User: The target is a ubiquitin-like protease family profile domain-containing protein from Eurotiomycetidae, possibly just one domain of it.

Target sequence: MGPMIYLAIFSNGPRSAHWAIFVPEAGNPQNPQKGKLIHVTGNPVTGFFLQFKRNYDFTQTRTAHEIIPLTEIDERLVSNPQSTNAPPTNDTTARDQLESVATVVNPPGRSPNPFDTAAPNCQTWIRWYVGELVRRDLVLEAANEVLDNARQNFA

Starting nanobody, numbered sequentially along its chain: EVQLVESGGGLVQPGGSLRLSCAASGVTSSISVMGWFRQAPGKGREFVATHFSGSSSSRTNYADSVKGRFTISRDNAGNSVYLQMNSLRAEDTAVYYCLFEDLGGTEVVDDAEYWGQGTQVTVSS

Here is the predicted structure of the unmutated complex.
Amino acid sequence: MGPMIYLAIFSNGPRSAHWAIFVPEAGNPQNPQKGKLIHVTGNPVTGFFLQFKRNYDFTQTRTAHEIIPLTEIDERLVSNPQSTNAPPTNDTTARDQLESVATVVNPPGRSPNPFDTAAPNCQTWIRWYVGELVRRDLVLEAANEVLDNARQNFA
Amino acid sequence: EVQLVESGGGLVQPGGSLRLSCAASGVTSSISVMGWFRQAPGKGREFVATHFSGSSSSRTNYADSVKGRFTISRDNAGNSVYLQMNSLRAEDTAVYYCLFEDLGGTEVVDDAEYWGQGTQVTVSS
Repeated sequence: MGPMIYLAIFSNGPRSAHWAIFVPEAGNPQNPQKGKLIHVTGNPVTGFFLQFKRNYDFTQTRTAHEIIPLTEIDERLVSNPQSTNAPPTNDTTARDQLESVATVVNPPGRSPNPFDTAAPNCQTWIRWYVGELVRRDLVLEAANEVLDNARQNFA
Repeated sequence: EVQLVESGGGLVQPGGSLRLSCAASGVTSSISVMGWFRQAPGKGREFVATHFSGSSSSRTNYADSVKGRFTISRDNAGNSVYLQMNSLRAEDTAVYYCLFEDLGGTEVVDDAEYWGQGTQVTVSS
């Protein structure tokens, strides 16, 4: 038994949807709205870069999004984020074991043809990251199935 | 609004050196990419080098054609990026463009790219 983590899916204009792992803050209600995001930012022109968004609040974004359950994890893998009024911040430094695994999963580099729809993107990295979590027996294989069924485009 | 001004271009003989500078103004983010692309006459814009500045670390990346000859660096404030170009060759002749990409916004998909006007580098004997 452990906390649920989620796949957050964001509208990205005409491009494929942006994916991020959402980890709700501690004391999480049944409809979590605030916590941290684990994802890569950037684009195929410059490549992608690991980023942790702290104190992220879905009620404050204007971007259309969907949040779906991904998997339960062992609570020891996550530093329980406290409920706080602190402003949102970004950083690139891991603070728990879940984030530490993200730091060893290389983001996609820049693409020679950035307009190629098959070029690796943020969804590709999320699959690599969850795959590494599964390989390490930190999450169940079923997490891959959630990604396989998740929307890749926001209509 | 972010504005970028490149400088340091010029005419140099093969084997020579130049140092390009790019000063950014209007920057509000500490997590960003700065770098250099170049465009030779009749060709597309080509990657040269980037410097990623994270919250506690940084990372550089170079095109294979410039590795060992070019060095990208960035000042502590992160508002200027430099490209030291050594052992210059005729094929390095191009307009060099500075890039700034803001990665520190609060929205997940609201990253912004900014480009300078370019500075000419000509390597000719």

Advisor: All the structures and binding effects discussed here are computed predictions, not measurements.

User: If I introduce E107R in the binder's CDR3, does predicted binding go down?

Advisor: Yes, it is predicted to drop sharply. E107 hydrogen-bonds to the target's T61, T63 and R62 backbone, while the mutant has no reliable pose. Arginine probably cannot replace an acceptor here, and it brings positive charge near R62.

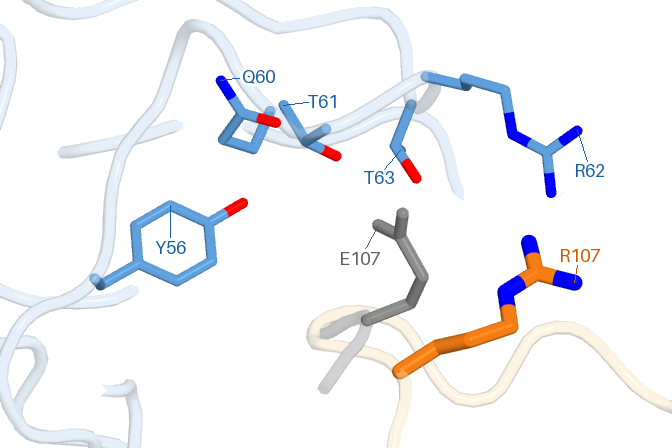
E107R beside target T61, R62 and T63, with the old side chain gray, the new one orange and target residues blue. In every panel, a dashed line is a polar contact in that particular model; only those that persist from model to model count as bonds in the text.

User: Determine whether modelled binding rises after I31V in CDR1.

Advisor: No, predicted binding falls steeply. I31 rests against target N90, and with valine the binder cannot be placed confidently. Shortening the side chain may weaken that packing, though this hardly explains so large an effect.

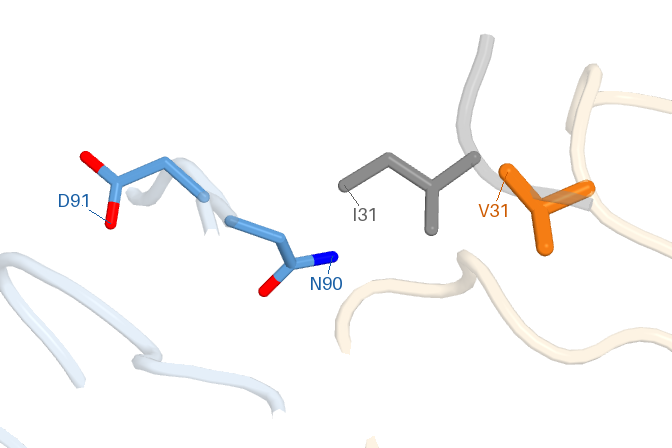
I31V near target N90 and D91.

User: Is L103M/D111Y in CDR3 predicted to strengthen the binder's hold?

Advisor: No, modelled binding gets much weaker. L103 packs against target T41 and F49 and makes a backbone hydrogen bond to Q51, while D111 only grazes T41 and G42. The mutant yields no dependable complex, and either mutation could be responsible.

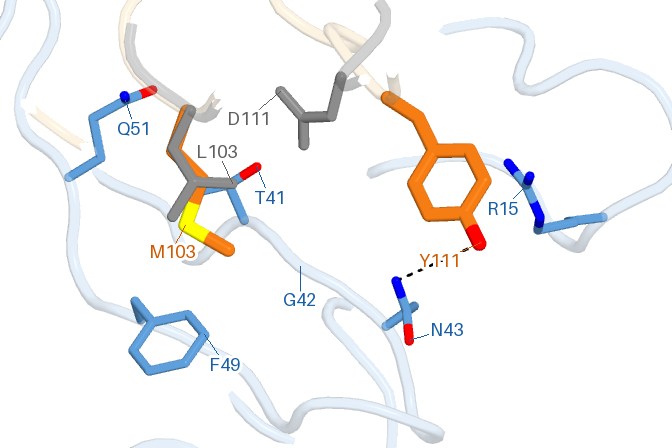
L103M/D111Y with target T41, G42, F49 and Q51.

User: Would S55Y in CDR2 be expected to raise or lower binding?

Advisor: It is expected to lower it by a lot. S55 lies against target D91 and hydrogen-bonds to T92. Tyrosine keeps only the D91 contact, and binder I31 loses target N90, although binder V33 gains T46. The ring seems too bulky for this loop.

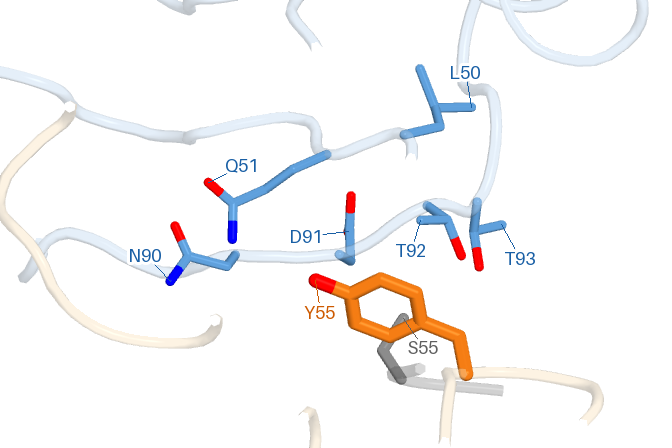
S55Y beside target N90, D91 and T92.

User: So if I introduce E113A in CDR3, does computed binding go down?

Advisor: Yes, the prediction is a drop. E113 hydrogen-bonds to target N43, whereas alanine makes no lasting contact. That bond appears to matter, so the starting design remains the parent sequence.

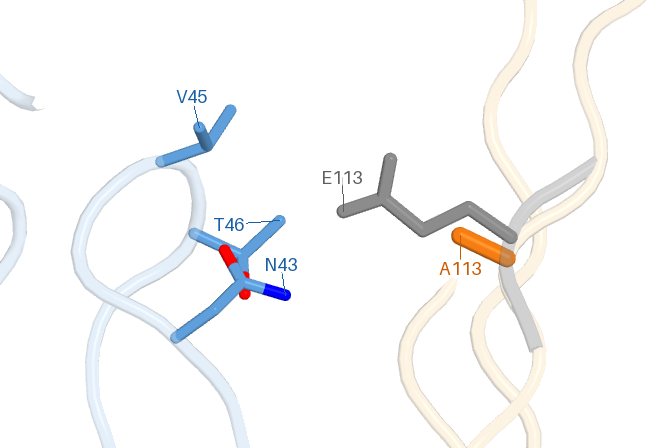
E113A near target N43, V45 and T46.

User: Determine whether computed binding rises after T106Y in CDR3.

Advisor: Yes, it is predicted to rise. T106 merely brushes target K53, Y56 and P88. Tyrosine packs against Y56, Q60, T61 and P88 and hydrogen-bonds to the D57 backbone, while its own backbone bonds to K53. Binder V108 also gains target H39. A large ring with a polar tip seems to fill unused space, and T106Y joins the parent sequence.

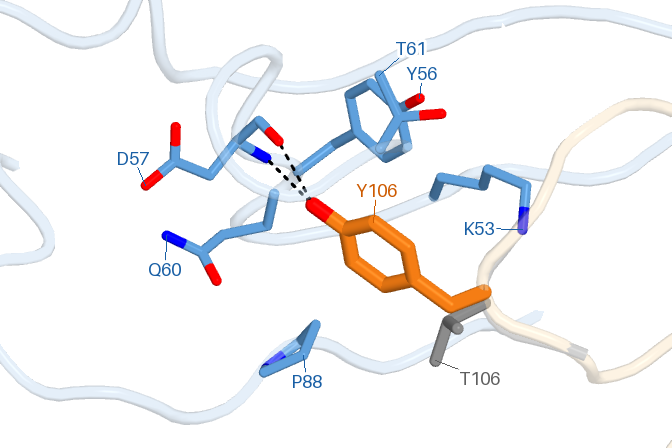
T106Y among target K53, Y56, D57, Q60, T61 and P88.

User: Does S55R strengthen the binder's predicted hold?

Advisor: No, computed binding is far weaker. In the parent sequence, S55 hydrogen-bonds to target T92 and T93, but arginine leaves the pose uncertain. Its length probably outweighs any attraction to the nearby target D91.

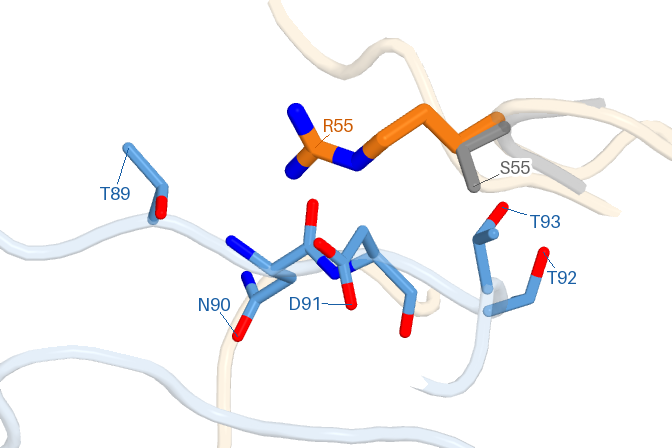
S55R laid onto the earlier design's pose, near target D91, T92 and T93.

User: Relative to the parent sequence, would F52L in CDR2 be expected to raise or lower binding?

Advisor: Lower it greatly, according to the prediction. F52 packs against target F49, and no trustworthy pose emerges with leucine. Hydrophobicity alone seems insufficient, perhaps because a flat ring fits F49 better.

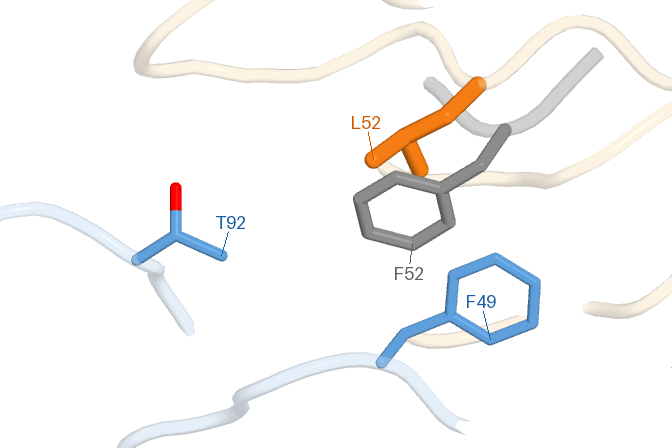
F52L near target F49 and T92.

User: If I introduce S55D, does modelled binding go down?

Advisor: No, it is predicted to hold about steady. Like serine, aspartate hydrogen-bonds to target T92 and T93, and it packs against D91 and T92. Its short polar side chain seems to fit, though sitting near the like-charged D91 may cancel any benefit. The parent sequence keeps serine.

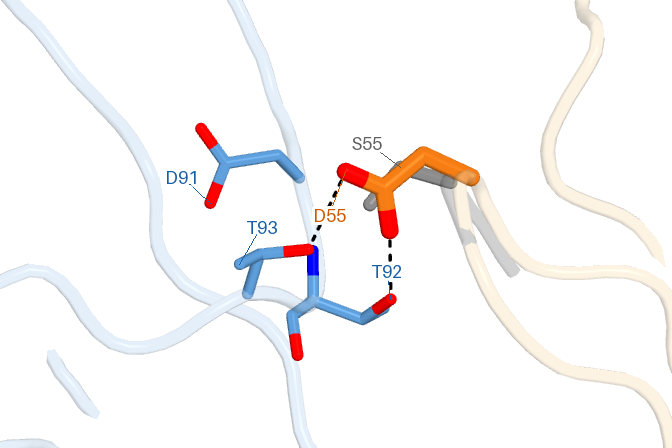
S55D beside target D91, T92 and T93.

User: Determine whether predicted binding rises after E101F in CDR3.

Advisor: No, it falls in the model. Phenylalanine trades the glutamate's hydrogen bonds to target N43 and T46 for packing against G42 and T46. Binder D111 gains a hydrogen bond to target T41, while binder V108 loses H39. This polar patch apparently prefers a hydrogen-bonding partner.

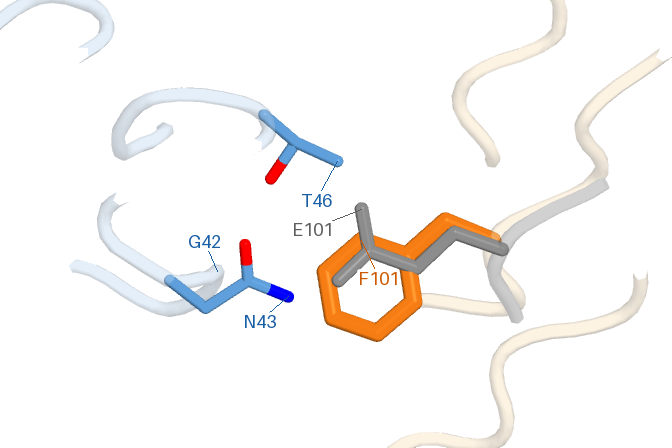
E101F with target G42, N43 and T46.

User: Is I31F expected to strengthen the binder's hold?

Advisor: Yes, it is predicted to strengthen binding. Isoleucine touches target N90 and D91, and phenylalanine extends that to Q51 and T92. Binder S56 gains a hydrogen bond to T92, although binder S55 and G105 lose backbone bonds to T92 and N90, respectively. The broader packing probably outweighs those losses, and I31F enters the parent sequence.

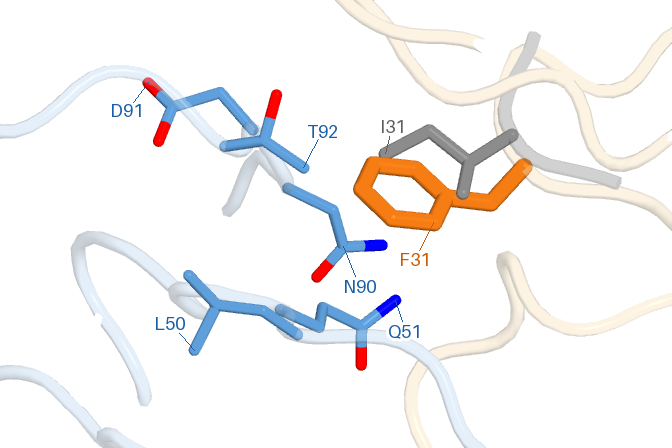
I31F against target Q51, N90, D91 and T92.

User: Would F31R be expected to raise or lower binding?

Advisor: It is predicted to lower it by a wide margin. The ring's packing across target Q51, N90, D91 and T92 gives way to an unsettled pose. Even beside acidic D91, a broad nonpolar side chain seems to serve better than a flexible, charged one.

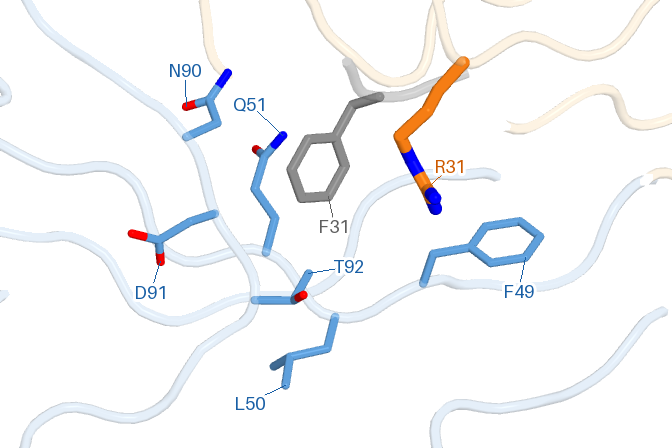
F31R near target Q51, N90, D91 and T92.

User: So if I introduce S55G/D111L, is binding expected to go down?

Advisor: No, predicted binding goes up. Position 55 goes from packing against target D91 to skimming T92, while position 111 goes from grazing target G42 to packing against it. Binder V109 gains target T63, though binder S56 loses its hydrogen bonds to T92 and T93, and Y106 loses its backbone bond to K53. Glycine may ease crowding and leucine may add useful packing, but their effects cannot be separated. Both enter the parent sequence.

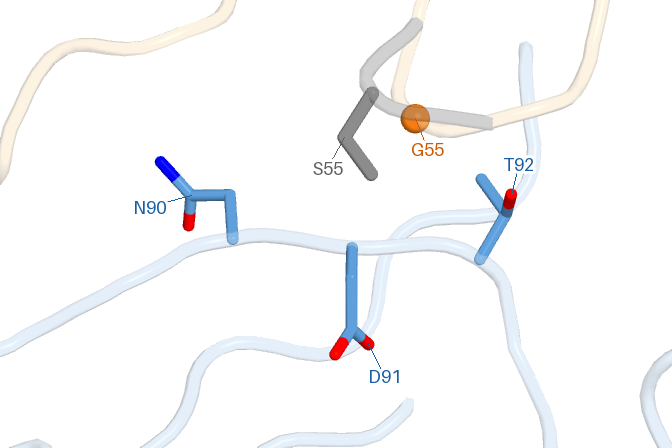
S55G beside target N90, D91 and T92.

User: Determine whether modelled binding rises after F52S/G54D in CDR2.

Advisor: No, it is computed to fall. S52 still touches target F49, and D54 hydrogen-bonds to T92, which glycine only brushed. Binder Y106 regains its bond to K53, but binder F31 loses D91 and binder S57 loses a hydrogen bond to T92. Removing the ring is a plausible cause, given F52L, but G54D may contribute.

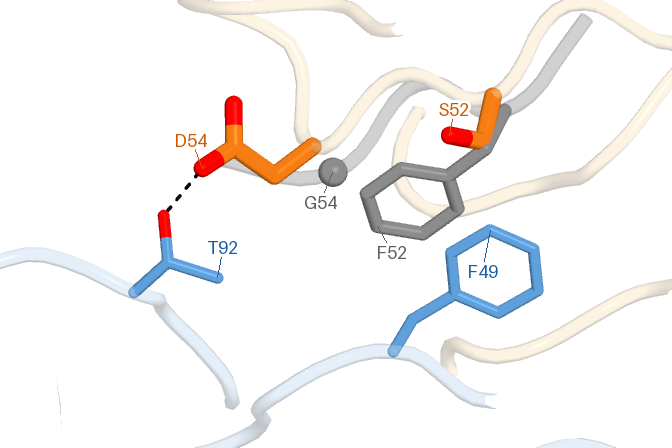
F52S/G54D with target F49 and T92.

User: Is Y106L/E107R predicted to strengthen the binder's hold?

Advisor: No, modelled binding gets weaker. Leucine keeps target Y56, Q60 and P88 but loses T61 and the bond to the D57 backbone. R107 gives up the glutamate's bonds to T61, R62 and T63, making only a backbone bond to K53. Nearby, the backbone bond to target N90 passes from binder G104 to G105, and binder V108 swaps H39 for Y56. The lost side-chain hydrogen bonds probably matter, though the cost cannot be divided between the mutations.

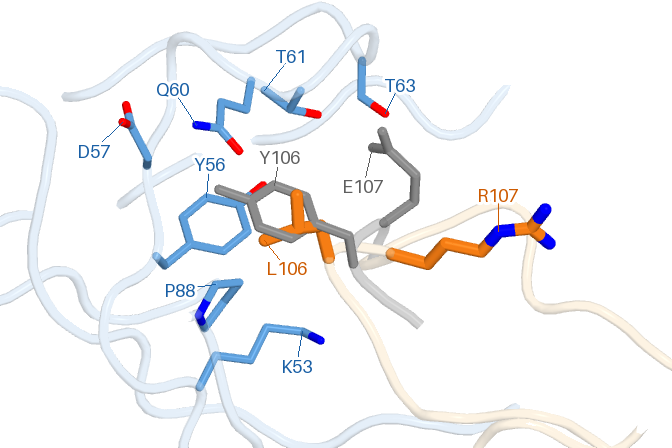
Y106L/E107R among target K53, Y56, D57, T61 and T63.

User: Relative to the parent sequence, would G55Y be expected to raise or lower binding?

Advisor: Lower it, going by the prediction. Where glycine skims target T92, tyrosine packs against N90 and D91 and hydrogen-bonds to the N90 backbone. Binder Y106 also regains its bond to K53, and binder E107 forms a salt bridge with target R62. These gains do not explain the decline, but it matches the earlier results with large residues here.

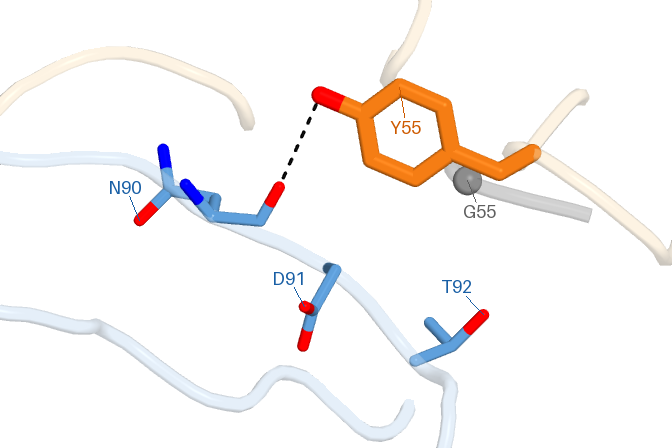
G55Y near target N90, D91 and T92.

User: If I introduce F52M, does computed binding go down?

Advisor: Yes, it is predicted to drop. Methionine reaches target G47 and F48 as well as F49, but the surrounding contacts shift. Binder F31 and S57 gain F49 and binder T50 gains T46, while binder V33 and L103 lose F49 and L111 loses G42. The phenylalanine ring may organize packing around F49 better than a flexible chain does.

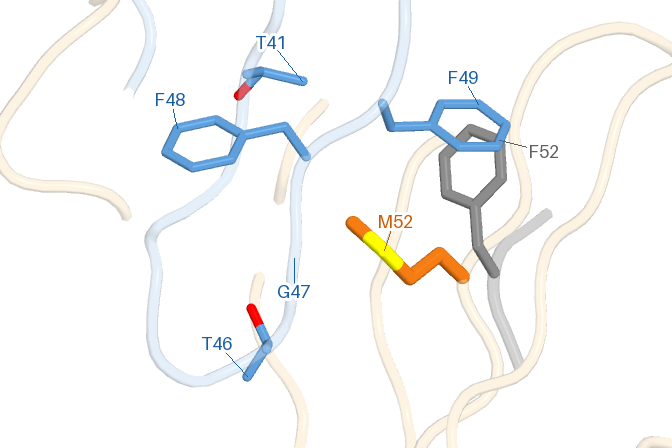
F52M beside target G47, F48 and F49.

User: Which design comes out best, and what does this target want from a binder?

Advisor: The best design carries I31F/S55G/T106Y/D111L. It is predicted to bind far better than the start, with a confidently modelled interface.

Final sequence: EVQLVESGGGLVQPGGSLRLSCAASGVTSSFSVMGWFRQAPGKGREFVATHFSGGSSSRTNYADSVKGRFTISRDNAGNSVYLQMNSLRAEDTAVYYCLFEDLGGYEVVDLAEYWGQGTQVTVSS

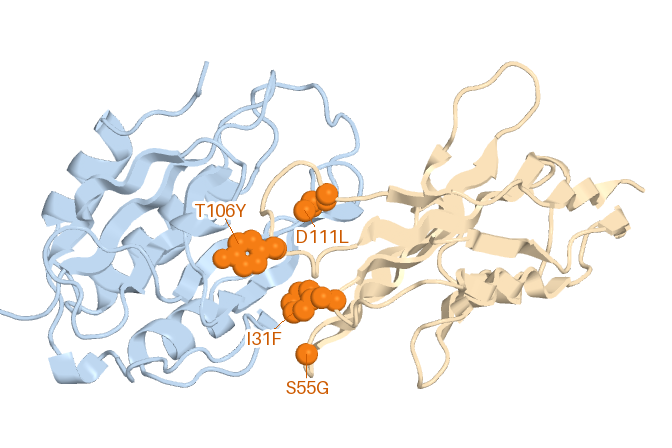
The whole final complex, with the target pale blue, the binder pale orange and side chains that differ from the start as orange spheres.

The predictions favor aromatic side chains at three binder positions: F31 across target Q51 and N90 to T92, F52 against target F49, and Y106 among target Y56, Q60, T61 and P88. They also favor glutamates at polar patches, with E101 bonding to target N43 and T46, E113 to N43, and E107 to the loop from T61 to T63.

Binder L103, V108 and V109 add hydrophobic packing, L103 against target T41 and F49 and the valines around H18, although none is tested alone. Position 55 does best when small, and glycine there is favored together with leucine at 111.

The predictions argue against tyrosine or arginine at 55, valine or arginine at 31, and arginine at 107. They also disfavor giving up the ring at 52 or the hydrogen bonds at 101 and 113, even when the replacement makes new contacts.